Student: How does a binder settle on a surface where greasy leucines and alanines sit right beside charged arginine and glutamate? The target here is a ZP domain-containing protein from the mussel Dreissena polymorpha, perhaps just one domain of it.
Target sequence: MRTTLRAPTHEPAETDSITFQFQPLTFHLLVKTHPDKMTYNCYIAALSDSEHAQIHTDAGMRAVELRILAALGSATAVTDVSTLDKHDVTTCTAHFSMQPHYFTITV
The binder is a nanobody, and this is the starting version: QVQLVETGGGLVQAGGSLRLSCVASGGTDSIVIMGWFRQAPGKERDFVAGIILEDGKTYYQDSVKGRFTISRDNAKNTVYLQMNSLKPEDTAVYYCKAIRRPAGYRNRYKNVWGRGTLVTVSS

A model of the two together, with the target as the first chain:
């Protein structure tokens, strides 16, 4: 199944912020989005070796963020959350009662 | 506030071509990525193509590679989608999307969507 995510509105509108959070235990970059009031997505993005080496710099972080932003529309939906690292899942669900739809983005 | 206006949609026969345009206005210096999505009746909005404005790097859905080309004109705050070899399954409302980075925020971006333009490909 491609994704459980739906856009519940037919009218295009500016959506909530796209927020990046680095997970230092998994070395993933997590992307949290709220395309509407009823939808919460968490994207778990892998980093290449060169991206990992540069993530500590402002320019390196910005470049990784742009690659991941360009890839959101083609991310792979995750249907079995148990395949995900618990640290990523915990970070995606912290302070929220709503469970996200999960996605992965490869290098 | 950023606004996006799509033009160029219409009716075309299979095998034909169309060029879509998306003009951005209002606060356009904050835009980092622009792209196209499409929504066929009864389906979810699917990614078509995207472009990183500062370096021109492009990304495409596999089903449109070789047929569609996204390009940009940064001086006009415009992106284009050249659609060639159109098929009936390309029929959809095509939406322009921008991603912008608001001033004063780290690690935070916002989506902006256009109103869409209808493309109908008849057999």

Tutor: That mixture is the problem. A target helix offers L66, L69 and A70 for oily contact, with R62 and E65 close by, and a neighbouring strand adds I18 and F20. The structures and the rankings both come from a computer model judging predicted interfaces, not from experiments, so real binding is unknown. Residues are counted straight along each chain.

Student: The first step is I33E/Y59R. What do the old residues touch?

Tutor: I33, in CDR1, rests against target L66, L69 and A70; Y59, in CDR2, against A70. The pair is predicted to be very harmful, so the starting design stays the working design. The model can't place either new side chain reliably. Probably charge sits poorly against such an oily patch, though the two swaps aren't separated.

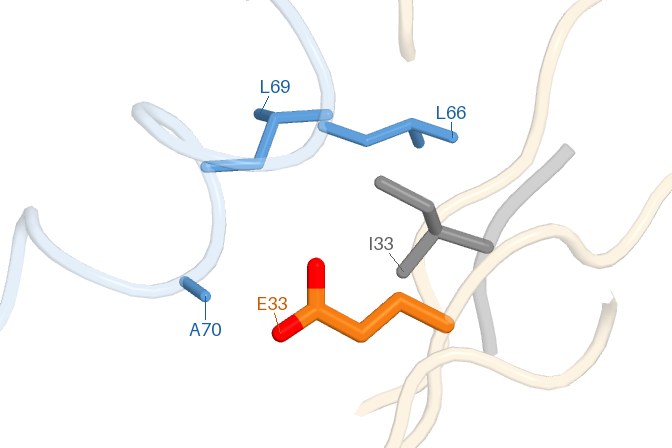
I33E, with the old side chain gray, the new one orange and target L66, L69 and A70 blue. Dashes in these pictures mark polar contacts in a single prediction; the discussion ignores those that don't recur across predictions.

Student: Next is E54T, in CDR2. Is that acid doing much?

Tutor: E54 only grazes target L66. The swap is predicted to be harmless, and the working design is kept. T54 grazes L66 too, so little seems to be at stake here.

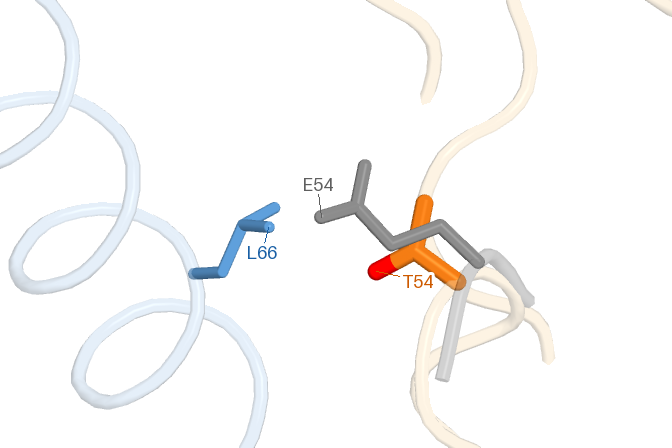
E54T beside target L66.

Student: Then Y109W, in CDR3: one large aromatic for another.

Tutor: Y109 lies against target I18, F20, E65 and L69. Its side chain hydrogen-bonds to E65, and its backbone pairs with that of I18. W109 ranks far lower, and the swap is dropped. It keeps the packing and the backbone bond but loses the hydrogen bond to E65, and the binder shifts. Tryptophan's extra bulk may be hard to fit.

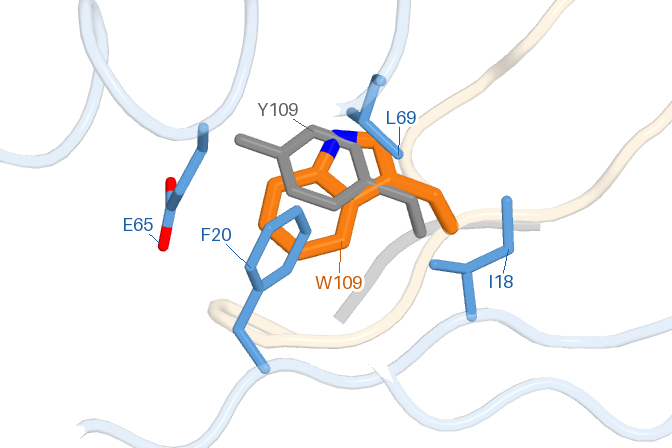
Y109W among target I18, F20, E65 and L69.

Student: What about N111G, also in CDR3?

Tutor: N111 leans on target I18. The model sees no real change, so the working design stands. G111 has no side chain to offer I18, but its backbone now hydrogen-bonds with the backbones of T15 and D16, which may make up for the loss.

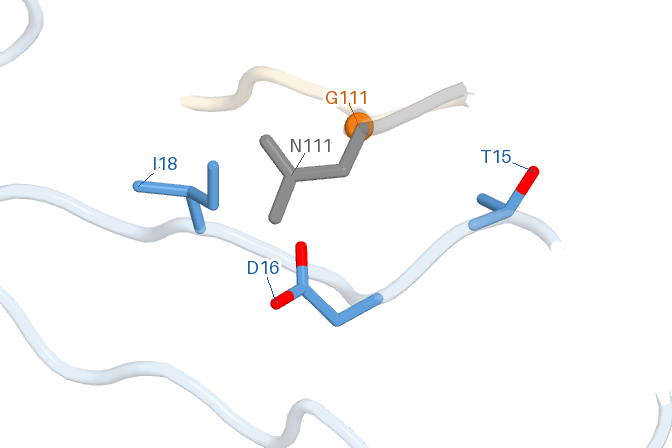
N111G near target T15, D16 and I18.

Student: Now a triple, I52N/R100G/Y109N.

Tutor: I52, in CDR2, packs against target L66 and A70. R100 has no lasting contact, and Y109 has the role we just saw. The triple ranks lower and isn't carried forward. N52 moves to R62, G100 still touches nothing steadily, and N109 keeps only a side-chain hydrogen bond to the backbone of F20. Swapping oily and aromatic surface for small polar groups probably costs packing, but the blame can't be divided.

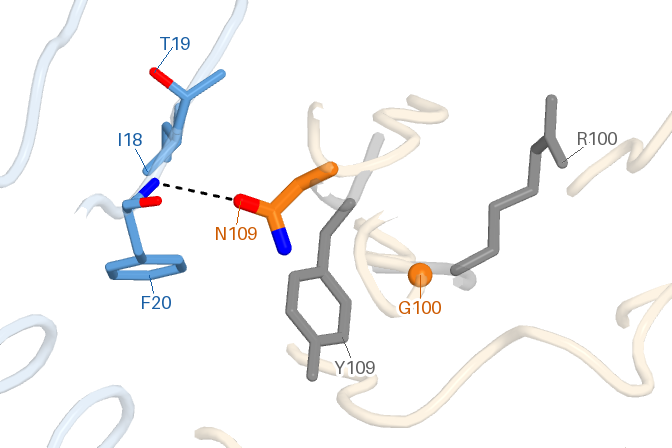
Y109N and R100G, with the old binder laid onto the new pose, near target I18, T19 and F20.

Student: Another CDR3 triple: R101E/N107H/N111A. Isn't R101 near an arginine?

Tutor: Yes, it sits close to target R62, like charge facing like. N107 packs on F20 and bonds to its backbone through both side chain and backbone, while N111 touches I18. Together the swaps are predicted to be helpful, and the triple becomes the working design. E101 forms a salt bridge with R62, H107 packs on M61 and E65 and hydrogen-bonds to E65, and A111 meets D16, partly through a backbone bond. Turning a repulsion into an attraction is a plausible reason, but no single swap can claim the gain.

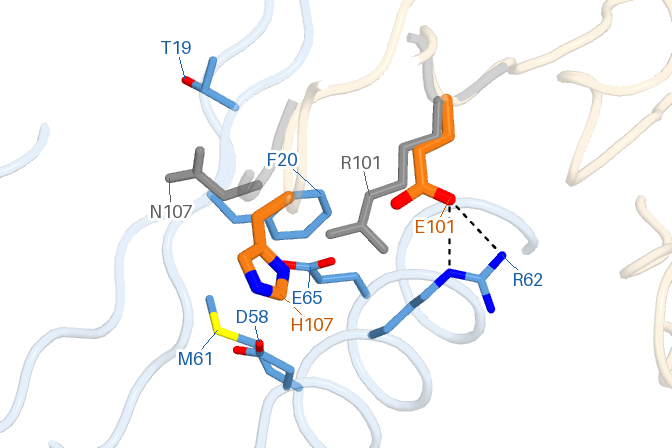
N107H and R101E near target T19, F20, D58, M61, R62 and E65.

Student: From that design, Y59D/E101Y/Y109W?

Tutor: Y59 now covers target R67, A70 and A71, E101 holds its salt bridge with R62, and Y109 spans F20, E65, L66 and L69 while keeping its bonds to I18 and E65. The triple ranks far lower, so nothing changes in the working design. None of the new side chains gets a trustworthy placement. Losing the E101 charge pair may contribute, as may W109, which already did badly alone.

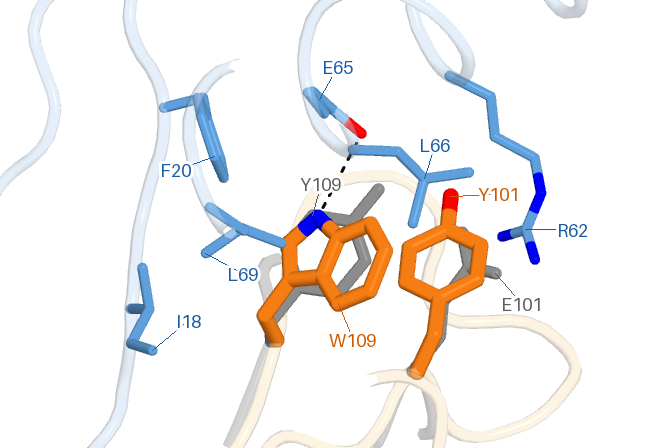
Y109W and E101Y near target I18, F20, R62, E65, L66 and L69.

Student: I33V is a small trim. I33 still touches L66, L69 and A70?

Tutor: It does. The swap is predicted to be helpful, and V33 joins the working design. V33 keeps L69 and A70 but gives up L66, while the binder's F47 picks up A71. The contacts alone don't clearly explain the gain; perhaps a smaller oily side chain simply fits better.

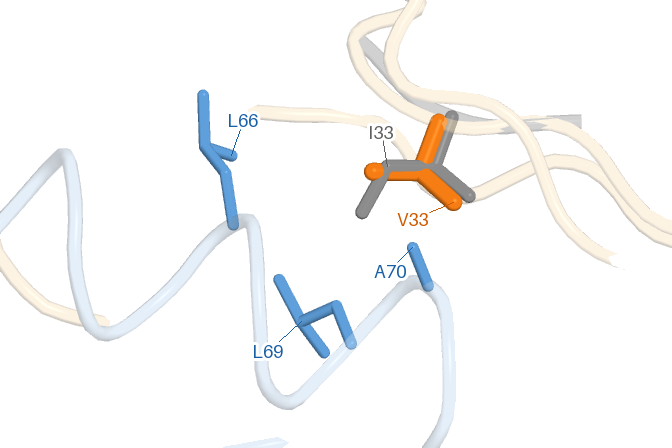
I33V beside target L66, L69 and A70.

Student: And I52T/R106Y/K110R?

Tutor: I52 packs on target L66, R106 makes a salt bridge with D58, and K110 touches T15. This combination is predicted to be harmful and is left out. T52 stays on L66, Y106 finds no steady partner, and R110 moves to S17. H107 also loses its backbone bond with F20. The missing charge pair with D58 is a likely cost, though not an isolated one.

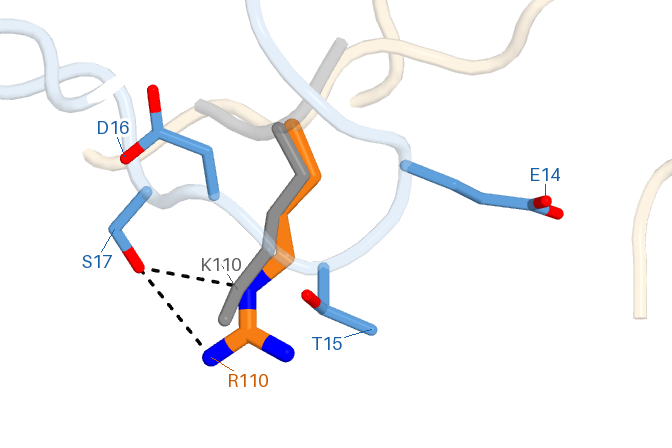
K110R near target E14, T15, D16 and S17.

Student: Next, G50L/E54Y/H107K.

Tutor: G50 just brushes target A70. E54 now pairs with R62, and H107 packs on M61 and E65, with hydrogen bonds to E65 and to the backbone of F20. The triple ranks far lower, and the working design is unchanged. L50 presses on A70 and Y54 on L66, but K107 has only a faint touch on T19 and F20. The binder shifts, and V33 loses both L69 and A70. Added bulk at 50 may push the loops away, but the step can't prove it.

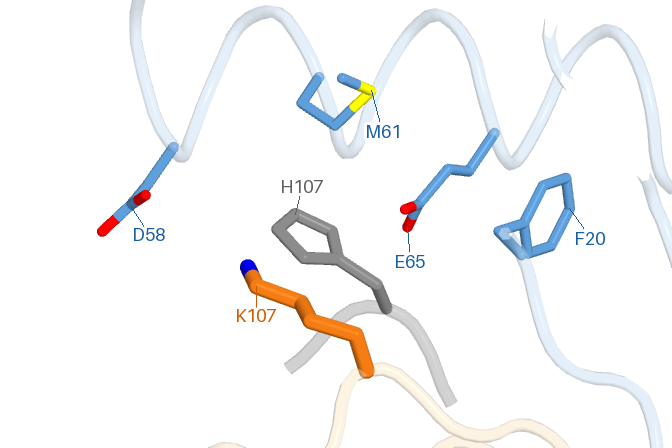
H107K near target F20, D58, M61 and E65.

Student: Y109S, alone this time?

Tutor: Y109 has the same broad contacts as before. The swap is predicted to be very harmful, and Y109 stays. The model has no reliable placement for S109, and serine is too small to replace the ring's packing.

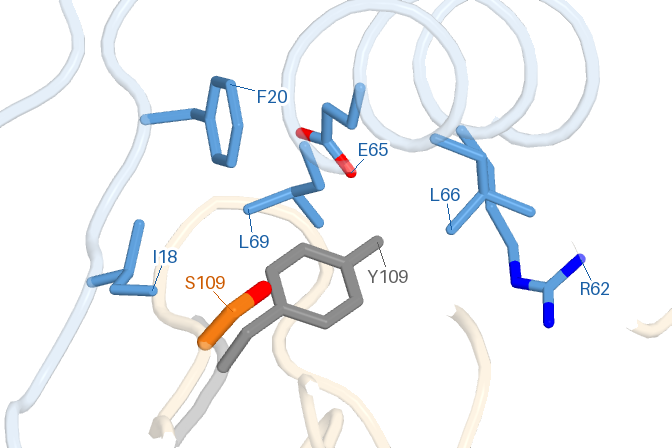
Y109S, laid onto the earlier design's pose, near target I18, F20, R62, E65, L66 and L69.

Student: V32T, in CDR1?

Tutor: V32 packs on target L66. The ranking hardly moves, so V32 is retained. T32 still covers L66, and its similar size probably explains the tolerance.

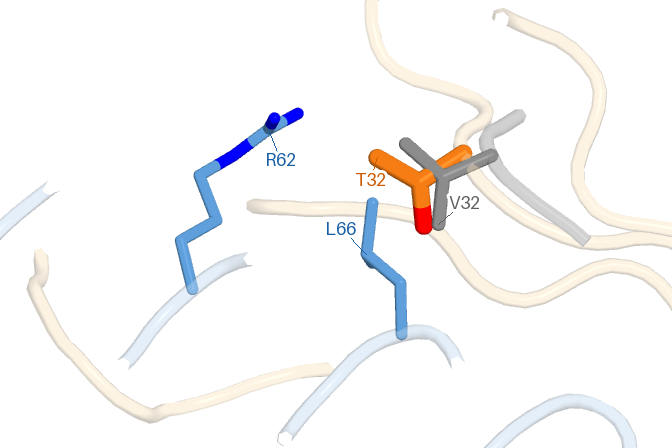
V32T near target R62 and L66.

Student: Then V33L/G50P/Y109M.

Tutor: V33 covers target L69 and A70, G50 grazes A70, and Y109 is the broad anchor already described. The triple ranks far lower and is set aside. L33 keeps its partners and P50 packs on A70, but M109 holds only F20, L66 and the backbone bond to I18. Methionine is oily but can't supply tyrosine's hydrogen bond to E65, a likely part of the loss.

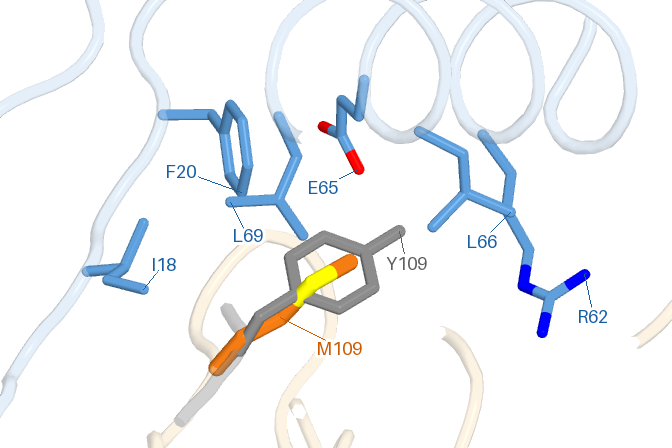
Y109M near target I18, F20, R62, E65, L66 and L69.

Student: E101R/R108T brings the arginine back at 101.

Tutor: And removes the salt bridge with target R62; R108, meanwhile, packs on T19. Even so, the pair comes out level, and the working design stays. R101 faces R62 with like charge, while T108 hydrogen-bonds to T19. That bond might offset the lost attraction, but the contacts don't settle it.

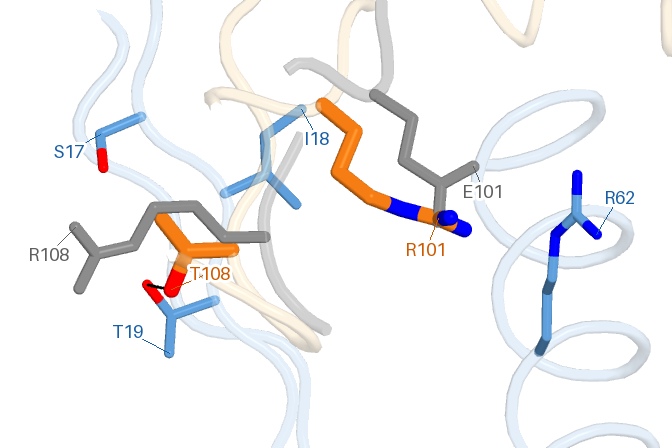
R108T and E101R near target S17, I18, T19 and R62.

Student: Y59T?

Tutor: Y59 covers target R67, A70 and A71. The swap is predicted to be harmless, and Y59 remains. T59 keeps only A71, but I99 gains I18 and W113 gains L5, which may compensate.

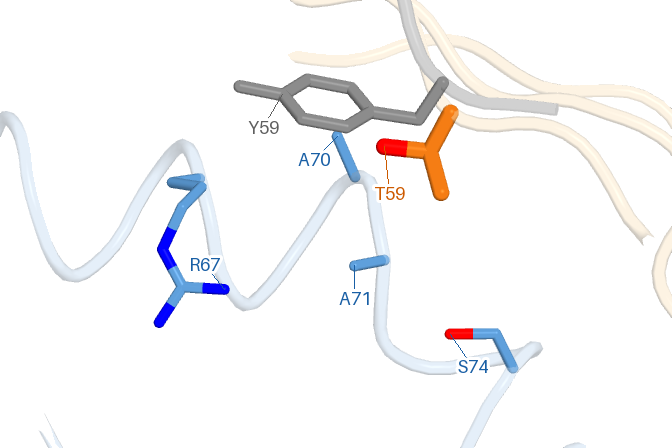
Y59T near target R67, A70, A71 and S74.

Student: The same position again, in Y59I/R108F.

Tutor: Y59 has those same contacts, and R108 packs on target T19. The pair ranks higher and becomes the working design. I59 keeps A70 and A71 without R67, and F108 packs on S17. An oily side chain suits the two alanines, but the credit is shared between the swaps.

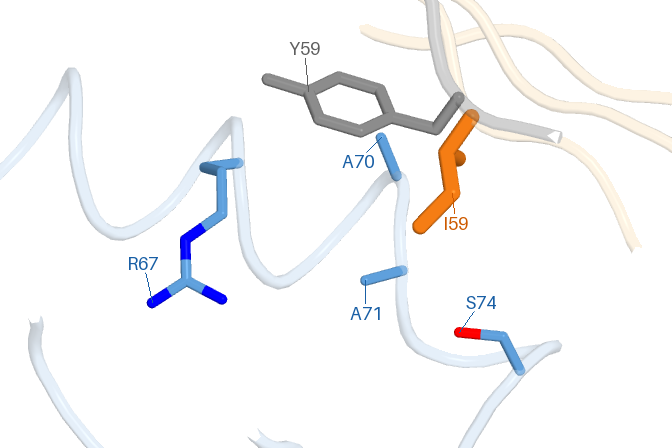
Y59I near target R67, A70, A71 and S74.

Student: And V32F/I99V?

Tutor: V32 packs on target L66, and I99, in CDR3, on I18 and L69. The pair is predicted to be very harmful, so both old residues stay. F32 reaches R62 as well as L66, V99 loses I18, and E54 loses its salt bridge with R62. The larger ring may crowd that charge pair, though I99V could matter too.

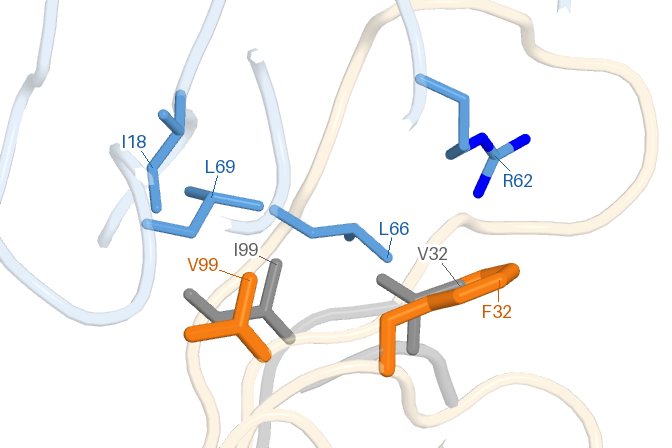
V32F and I99V near target I18, R62, L66 and L69.

Student: So which design comes out best?

Tutor: The one carrying I33V/Y59I/R101E/N107H/R108F/N111A, predicted to rank far above the start.
Best design: QVQLVETGGGLVQAGGSLRLSCVASGGTDSIVVMGWFRQAPGKERDFVAGIILEDGKTIYQDSVKGRFTISRDNAKNTVYLQMNSLKPEDTAVYYCKAIREPAGYRHFYKAVWGRGTLVTVSS

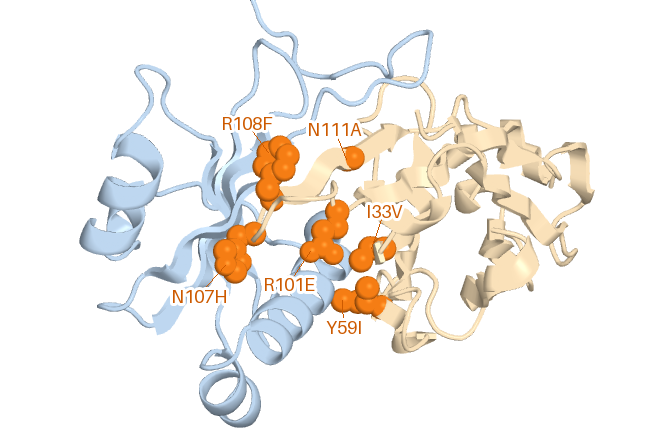
The whole final complex, target pale blue and binder pale orange, with the side chains that differ from the start as orange spheres.

Student: What does this target want from a binder, then?

Tutor: Above all, the predictions favor tyrosine at 109, reaching I18, F20 and the helix while bonding to E65. Tryptophan and serine each fail there alone, and asparagine and methionine sit in combinations that rank lower.

Against L66, L69 and A70, they favor compact, oily side chains: valine at 33, and isoleucine at 52 and 99, where replacements appear only in losing combinations. Position 32 accepts valine or threonine. At 59, isoleucine looks good alongside F108, and threonine is tolerated. Charge at 33 or 59 is best avoided, though it was only seen in combinations.

Around the rim, charge pairs look sensible: R106 with D58, and E54 or E101 with R62. The evidence is softer, since E101R/R108T changes little and E54T is harmless in the starting design. H107, bonding to E65, arrives in a helpful triple, so its own share is unknown. Position 111 tolerates glycine in place of asparagine, so its side chain seems to matter less. Glycine at 50 is the cautious choice, as leucine and proline both appear only in steps that rank far lower.